The target is a tetratricopeptide repeat protein from Actinomycetes.

Target sequence, possibly a single domain: MRKRALDLLKGTADRRVKAATWDAYGYAHHQLGQHQQATDCYRQTLELYRHLGERFGEAETLTRLGDSHHAADETAAARDTWQRALAILDDLGHPDAVQVRTTLNTLT

Starting nanobody, numbered sequentially along the chain: QVQLQESGGGLVQAGGSLRLSCAASERSFFIIYWGWFRQAPGREREFLAQILWHVNYEYYAESVKDRTTISRDNAKNTVYLEMNNLNADDTGIYFCAAEVIEKGEDPGIFDYWGQGTQVTVSS

Folding the sequences together gives this model.
């Protein structure tokens, strides 16, 4: 039987579950070097977190999206994406901002 | 070629506990998430729990969340289900499932299901 877990949840769908699952797809694609597919998945995650108002989830997704851009040698996109993540993390006062800032500072 | 094998089913006394495991046969793939489902006679297959591979994000069906735990051991490619305080309504066939990315010539995302293990709750 080829029925995805998300299909079985659609009648009771939790958008946070959908976001977490799209993030897992993106992570798996990224680990396999499939950067375009990873990017596409993370954009789905990002849209869901923005709709939900989940600012930290949005920042985490932007960080992973930047990592995928960087692995694909898309330096300008990676920088832009990490800067957007950093802006959110700084506004939240979240300690993860330190690592993202470090990554940006070493990009050159 | 991914094969999922459930174990731990059988006869359980009412009020008792169920402990299932499900192992994947090989490591030629990357697991995205695991799921547990069940099917009682004459009813549709019911979602019980889901766990992601890369983070500890667990999601449970509302009807069972108070007494159910999903867990995994990534090193063994194994997922577990524990359910306590069983009653007759818990009788059915329990299935594990996984969504994976298969490596090789035509990589893609595929869903795999175990054959199921019977759980029977007696009074």
């Amino acid at each position: 039987m080829r029925k995805r877990a998300l299909d079985l949840l659609k009648g009771t769908a939790d958008r946070r579950v959908k976001a977490a699952t799209w993030d897992a797809y993106g992570y798996a694609h990224h680990q396999l070097g499939q950067h375009q597919q990873a990017t596409d998945c993370y954009r789905q995650t990002l849209e869901l977190y923005r709709h939900l108002g989940e600012r930290f989830g949005e920042a985490e997704t932007l960080t992973r999206l930047g990592d995928s851009h960087h692995a694909a040698d898309e330096t300008a996109a990676a920088r832009d994406t990490w800067q957007r993540a950093l802006a959110i993390l700084d506004d939240l006062g979240h300690p993860d901002a330190v690592q993202v800032r470090t990554t940006l500072n070493t990009l050159t | 070629q991914v094969q999922l094998q459930e174990s731990g089913g059988g006869l359980v006394q009412a009020g008792g506990s169920l402990r299932l495991s499900c192992a994947a046969s090989e490591r030629s793939f990357f697991i995205i998430y695991w799921g547990w489902f069940r099917q009682a006679p004459g009813r549709e297959r019911e979602f019980l729990a889901q766990i992601l591979w890369h983070v500890n994000y667990e999601y449970y069906a509302e009807s069972v969340k108070d007494r159910t735990t999903i867990s995994r051991d990534n090193a063994k490619n194994t997922v577990y289900l524990e359910m306590n305080n069983l009653n007759a309504d818990d009788t059915g066939i329990y299935f594990c499932a996984a969504e994976v990315i298969e490596k090789g010539e035509d990589p893609g995302i595929f869903d795999y299901w175990g054959q199921g293990t019977q759980v029977t709750v007696s009074s």

The structures and binding effects described here are all predictions, and only experiments could confirm them.

The first mutant, Y57D/Y59R, puts charges in place of two CDR2 tyrosines. Y57 lies against the target's V17 and A20, and Y59 against its L9 and V17. The mutant scores about level with the starting design, which we keep. It cannot be placed reliably on the target, so there are no contacts to explain why losing both rings makes so little difference.

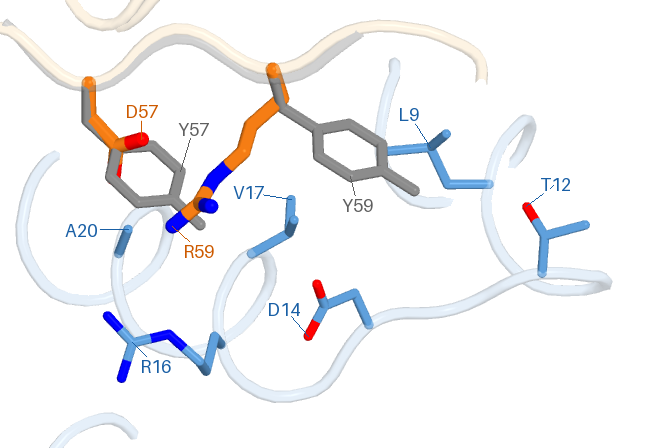
Y59R and Y57D overlaid on the earlier pose near target L9, V17 and A20, with old side chains gray, new ones orange and target residues blue. These views use one predicted model apiece and draw its polar contacts as dashes; the description keeps to bonds found in a majority of the models.

Y33L/Y59F also changes two tyrosines. Y33 in CDR1 touches target A5 and T21 and hydrogen-bonds to the A5 backbone, while Y59 covers target L9 and V17. The modelled interface improves, making this the best design so far. The nanobody shifts: L33 has no lasting contact, F59 stays on target L9, and I32 leaves target A24. Meanwhile, W53 picks up target Y27, and P107 gains target T21 and W22. Phenylalanine may suit the greasy L9 better than tyrosine, but the gain could equally come from the new seating.

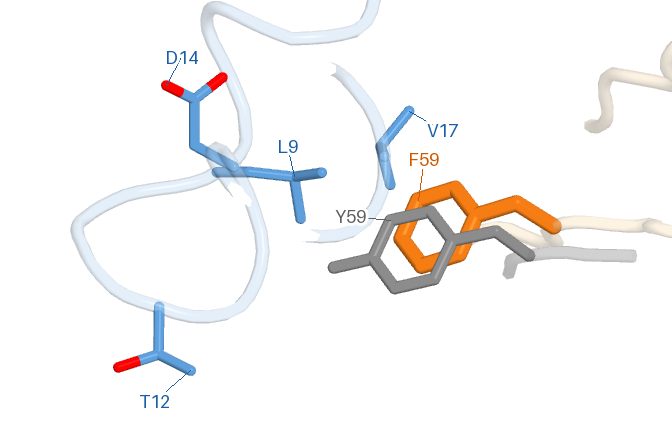
Y59F with target L9, T12, D14 and V17.

From there, L52K/E99Q/P107R/D111E alters CDR2 and CDR3. L52 sits on target A20, E99 hydrogen-bonds to target Y25, P107 nestles against target T21, W22 and Y25, and D111 forms a salt bridge with target R2. This combination scores below the best design so far and is dropped. Its pose is uncertain, though long cationic side chains seem a poor match for the uncharged surfaces that L52 and P107 cover.

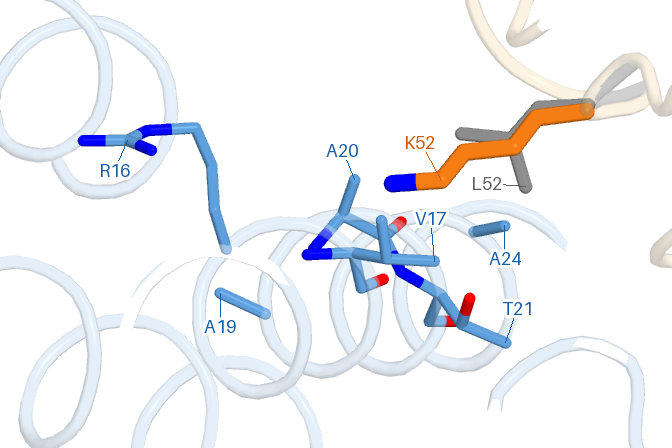
L52K superimposed on the earlier pose, with target V17, A20, T21 and A24.

In I32D/Y57R, the residues replaced are CDR1's I32, which leans on target Y25, and Y57, which rests on target A20. The modelled interface deteriorates, and neither mutation is kept. No dependable binding geometry emerges. One plausible cost is stripping water from an aspartate where a hydrocarbon side chain used to meet an aromatic ring.

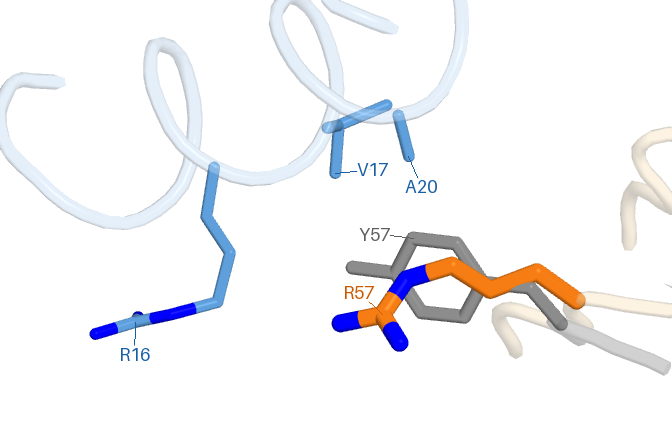
Y57R laid over the earlier pose beside target R16, V17 and A20.

I32L/L52E/F59Y/D106F reaches into all three CDRs. I32, L52 and F59 contact target Y25, A20 and L9, respectively, and D106 pairs with target R4. The mutant scores far below the best design so far. Without a trustworthy pose I can only suggest causes: a carboxylate arrives at a nonpolar contact, and a salt bridge is no longer possible from position 106.

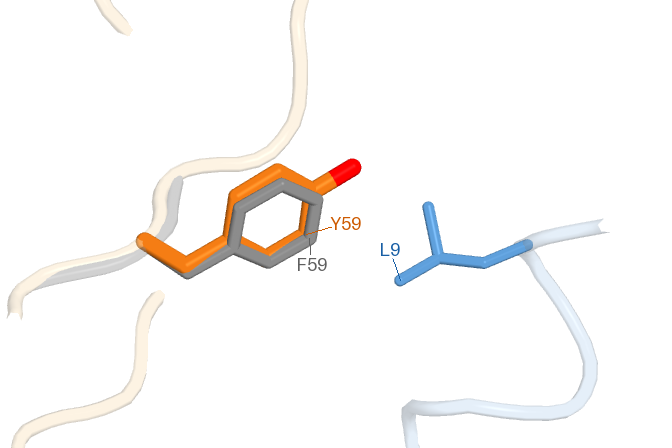
F59Y and target L9, with the mutant overlaid on the earlier pose.

Next comes F30L/I32T/W53F/G108L. In CDR1, F30 touches target A28 and L32, and I32 touches target Y25. W53 in CDR2 covers target Y27 and A28, while G108 in CDR3 grazes target K3, R4, A5 and T21. The modelled interface deteriorates, so the set is discarded. The placement is unresolved, but three smaller side chains could cover less of the helix, and leucine may not fit where glycine does.

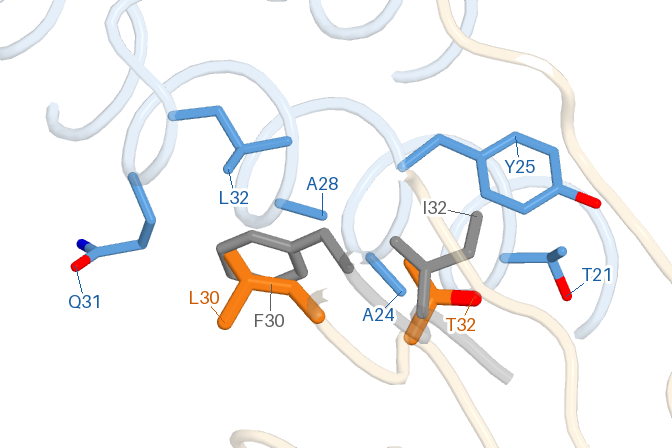
I32T and F30L near target A24, Y25, A28, Q31 and L32.

F30M/F59L/E99D/P107T replaces the rings that meet target A28 and L32 (F30) and target L9 (F59). It also changes E99, the hydrogen-bond partner of target Y25, and P107, which lies against target T21, W22 and Y25. The result scores below the best design so far, with no well-defined pose. Lost aromatic surface or the shorter reach of aspartate could contribute, but the four effects cannot be separated.

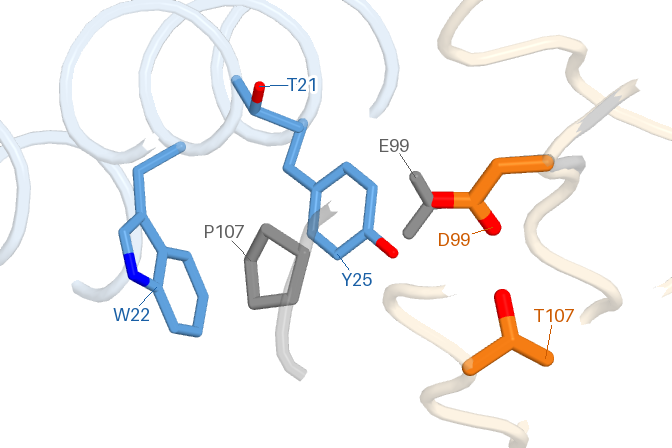
P107T and E99D superimposed on the earlier pose, with target T21, W22 and Y25.

P107I changes only the CDR3 proline facing target T21, W22 and Y25. The modelled interface deteriorates, and proline stays. Although the mutant's position on the target is uncertain, the loss belongs to this one mutation, so hydrophobicity alone is not enough here. Isoleucine branches right next to the backbone, which may fit the loop or the patch poorly.

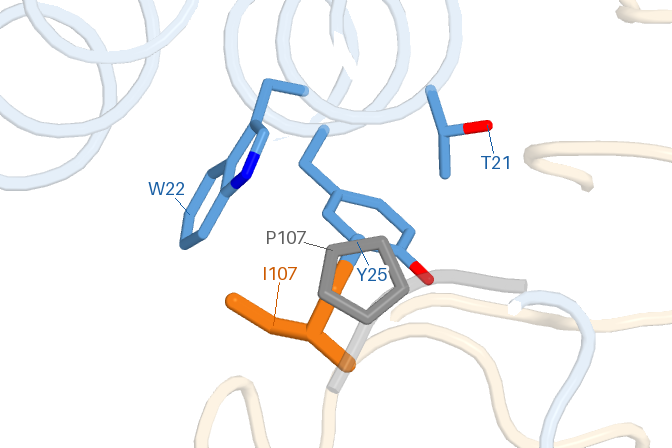
P107I beside target T21, W22 and Y25.

L52I/I101F/P107M/I109E revisits that proline, along with L52 on target A20 and two more CDR3 residues: I101 on target A28 and H29, and I109 on target R2 and R4. It scores above the best design so far and takes its place. I52 and M107 preserve their predecessors' contacts, while F101 spreads across target Y25, A28, H29 and L32. E109 has no consistent partner. Elsewhere, I32 regains target A24, and Y57 hydrogen-bonds to target E60. The broader coverage by F101 is an attractive explanation, and flexible methionine may fit where isoleucine does not, but neither is tested alone.

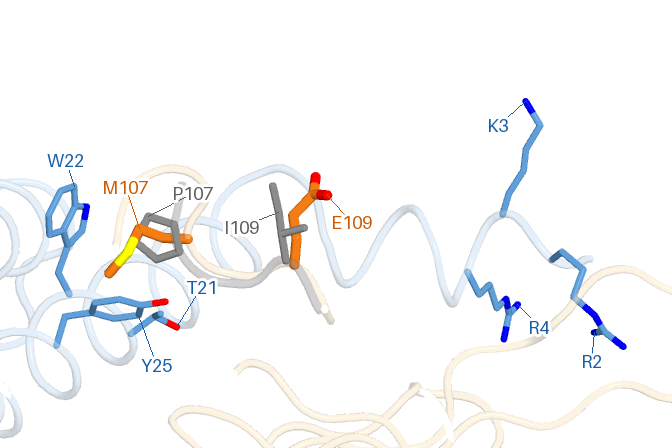
P107M and I109E with target R2, R4, T21, W22 and Y25.

On this new background, F59Y/E99T/F101L/M107P changes F59, now against target R16 and V17, and the three CDR3 residues that converge on target Y25. The modelled interface deteriorates, and the mutations are left behind. Y59 contacts target L9 and V17. T99 still touches target Y25 but makes no hydrogen bond, while L101 and P107 both lose that ring and keep their other contacts. A looser hold around this tyrosine is the likely cost.

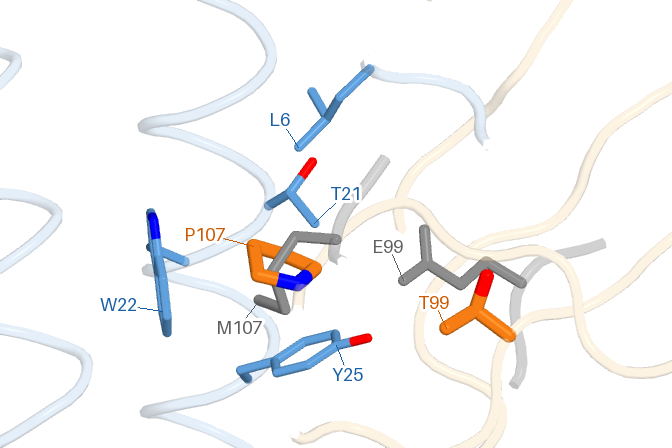
M107P and E99T near target L6, T21, W22 and Y25.

N56G removes a CDR2 side chain that has no persistent contact with the target. The mutant scores above the best design so far and is carried forward. Glycine makes no stable contact either, and W53 and Y57 lose their packing against target A28 and A20, respectively. The contacts therefore do not explain the gain; perhaps glycine lets the loop adopt a less strained backbone.

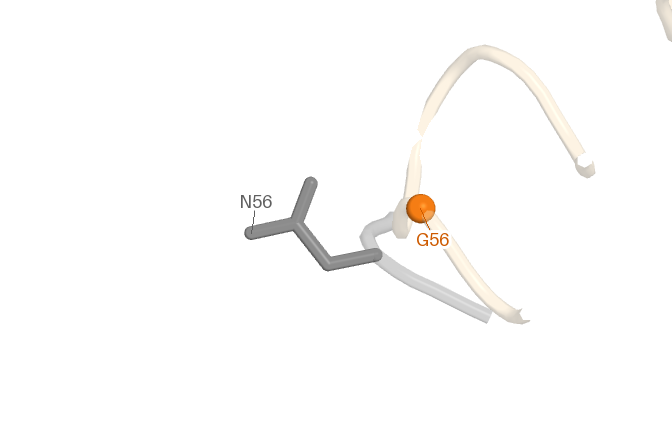
N56G, with no target residue near enough to draw.

Q50L/D111I makes two polar positions hydrophobic. Q50 in CDR2 only brushes target A5, L9 and V17, whereas D111 is salt-bridged to target R2. The modelled interface comes out about even, so the best design so far stands. In a shifted pose, L50 meets target V17, and I111 meets target K3 and R4. K103 gains target L32 and E109 gains target Y25, but M107 comes away from target T21, W22 and Y25. The gains and losses appear to cancel.

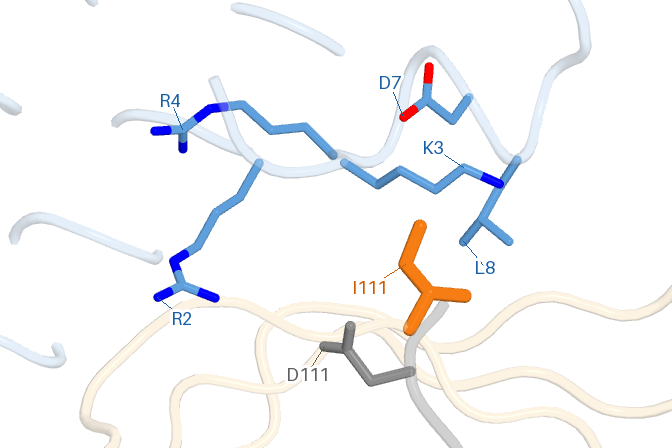
D111I among target R2, K3, R4, D7 and L8.

With F59K/M107V, the starting contacts are F59 on target L9, R16 and V17, and M107 on target T21, W22 and Y25. Here the modelled interface deteriorates sharply. The nanobody moves, and K59 forms a salt bridge with target D14 but retains only V17 from the old patch. V107 falls short of target Y25, Y57 trades its hydrogen bond to target E60 for contact with R16 and V17, and E109 leaves target R4. The new ion pair apparently cannot pay for what is lost.

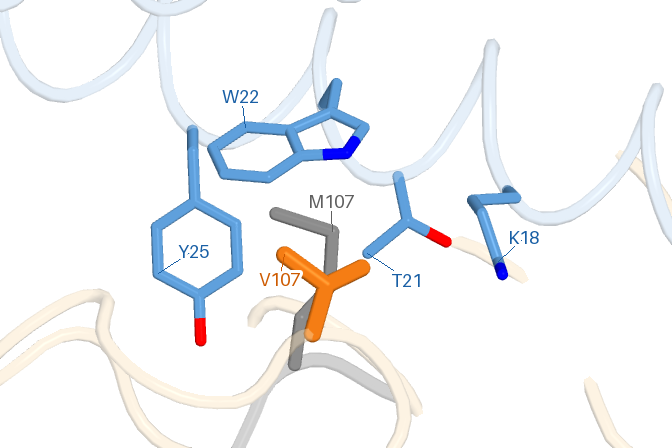
M107V with target K18, T21, W22 and Y25.

H54Y/F59W/D106W/G108Q enlarges four residues. H54 in CDR2 hydrogen-bonds to target D23 and also touches its A24, Y27 and R64, while F59 covers target L9, R16 and V17. D106 skims target Y25, and G108 shares a backbone hydrogen bond with target A5. This mutant scores far below the best design so far and cannot be positioned with confidence. Crowding is a reasonable guess, especially where H54 and G108 already approach the target closely.

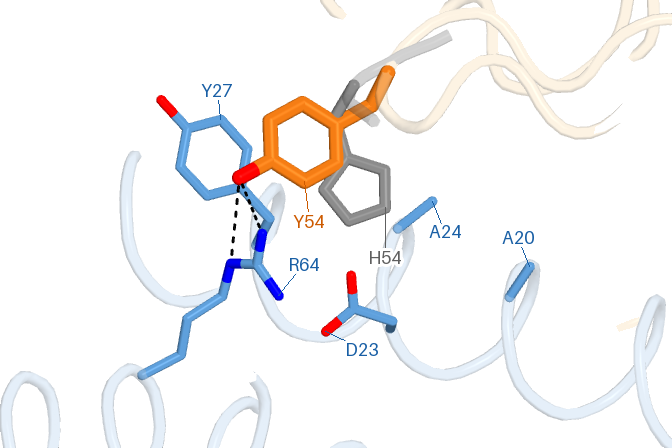
H54Y beside target A20, D23, A24, Y27 and R64.

W34M/V55I involves a CDR1 tryptophan with no sustained target contact and a CDR2 valine at the edge of target D23 and R64. The modelled interface improves, and both mutations join the best design so far. M34 likewise has no regular partner, and I55 only grazes target A20 and R64. These contacts offer little explanation, though a change in the nanobody's own packing could help position its loops.

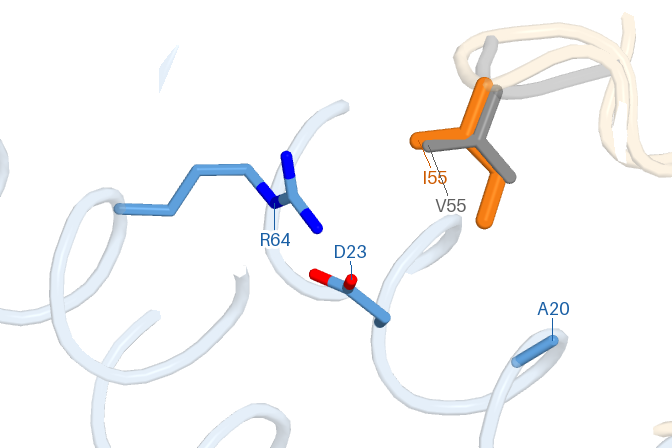
V55I near target A20, D23 and R64.

In L33I/E99T, the old leucine lightly touches target T21, and the glutamate lies against target Y25 and hydrogen-bonds to it. The mutant scores about the same as the best design so far and is not adopted. T99 hardly reaches that tyrosine, but I33 now contacts target A5, Q50 touches the same alanine and hydrogen-bonds to its backbone, and framework F37 gains target K3. These additions may offset the lost hydrogen bond.

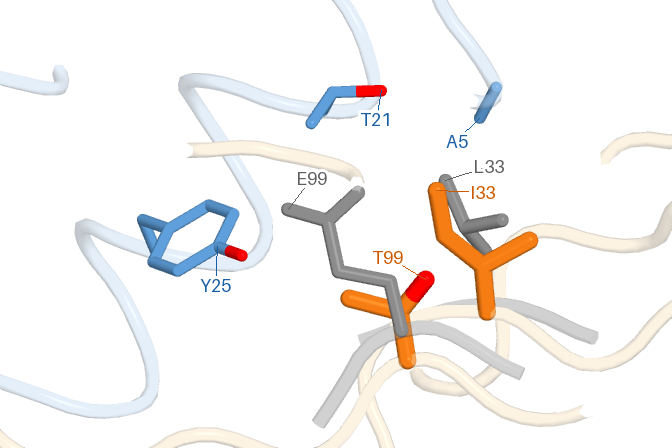
E99T and L33I with target A5, T21 and Y25.

The best design overall thus carries Y33L/W34M/L52I/V55I/N56G/Y59F/I101F/P107M/I109E. It scores far above the starting nanobody, and its interface is predicted with confidence.

Final sequence: QVQLQESGGGLVQAGGSLRLSCAASERSFFIILMGWFRQAPGREREFLAQIIWHIGYEFYAESVKDRTTISRDNAKNTVYLEMNNLNADDTGIYFCAAEVFEKGEDMGEFDYWGQGTQVTVSS

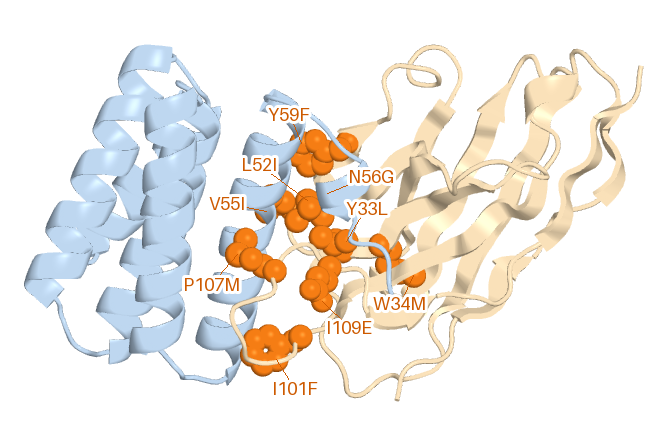
The whole final complex, with the target pale blue, the nanobody pale orange and side chains that differ from the start as orange spheres.

For this target, the predictions favor hydrophobic coverage of the helical surface from R16 to L32, especially around Y25. In the binder, that means phenylalanine at 101 spanning target Y25 to L32, I32 against target A24 and Y25, F30 against target A28 and Q31, and an aliphatic residue at 52 over target A20. Methionine at 107 also reaches target Y25. Phenylalanine is favored at 59, beside target R16 and V17, while framework F37 and F47 cover target L8 and L9.

Around this core, the favored design keeps H54 among target D23, A24, Y27 and R64, with hydrogen bonds from Y57 to target E60 and from E99 to target Y25, although the latter seems replaceable. E109 ends up salt-bridged to target R4. Positions with little direct contact matter too, as G56 and the M34/I55 pair show.

The predictions lean against charges at binder positions 32 and 52, beta-branched residues or arginine at 107, replacing F59 once it is in place, and added bulk at 54 and 108. Most of these preferences are inferred from combined mutations; only the benefit of N56G and the cost of P107I are seen in isolation.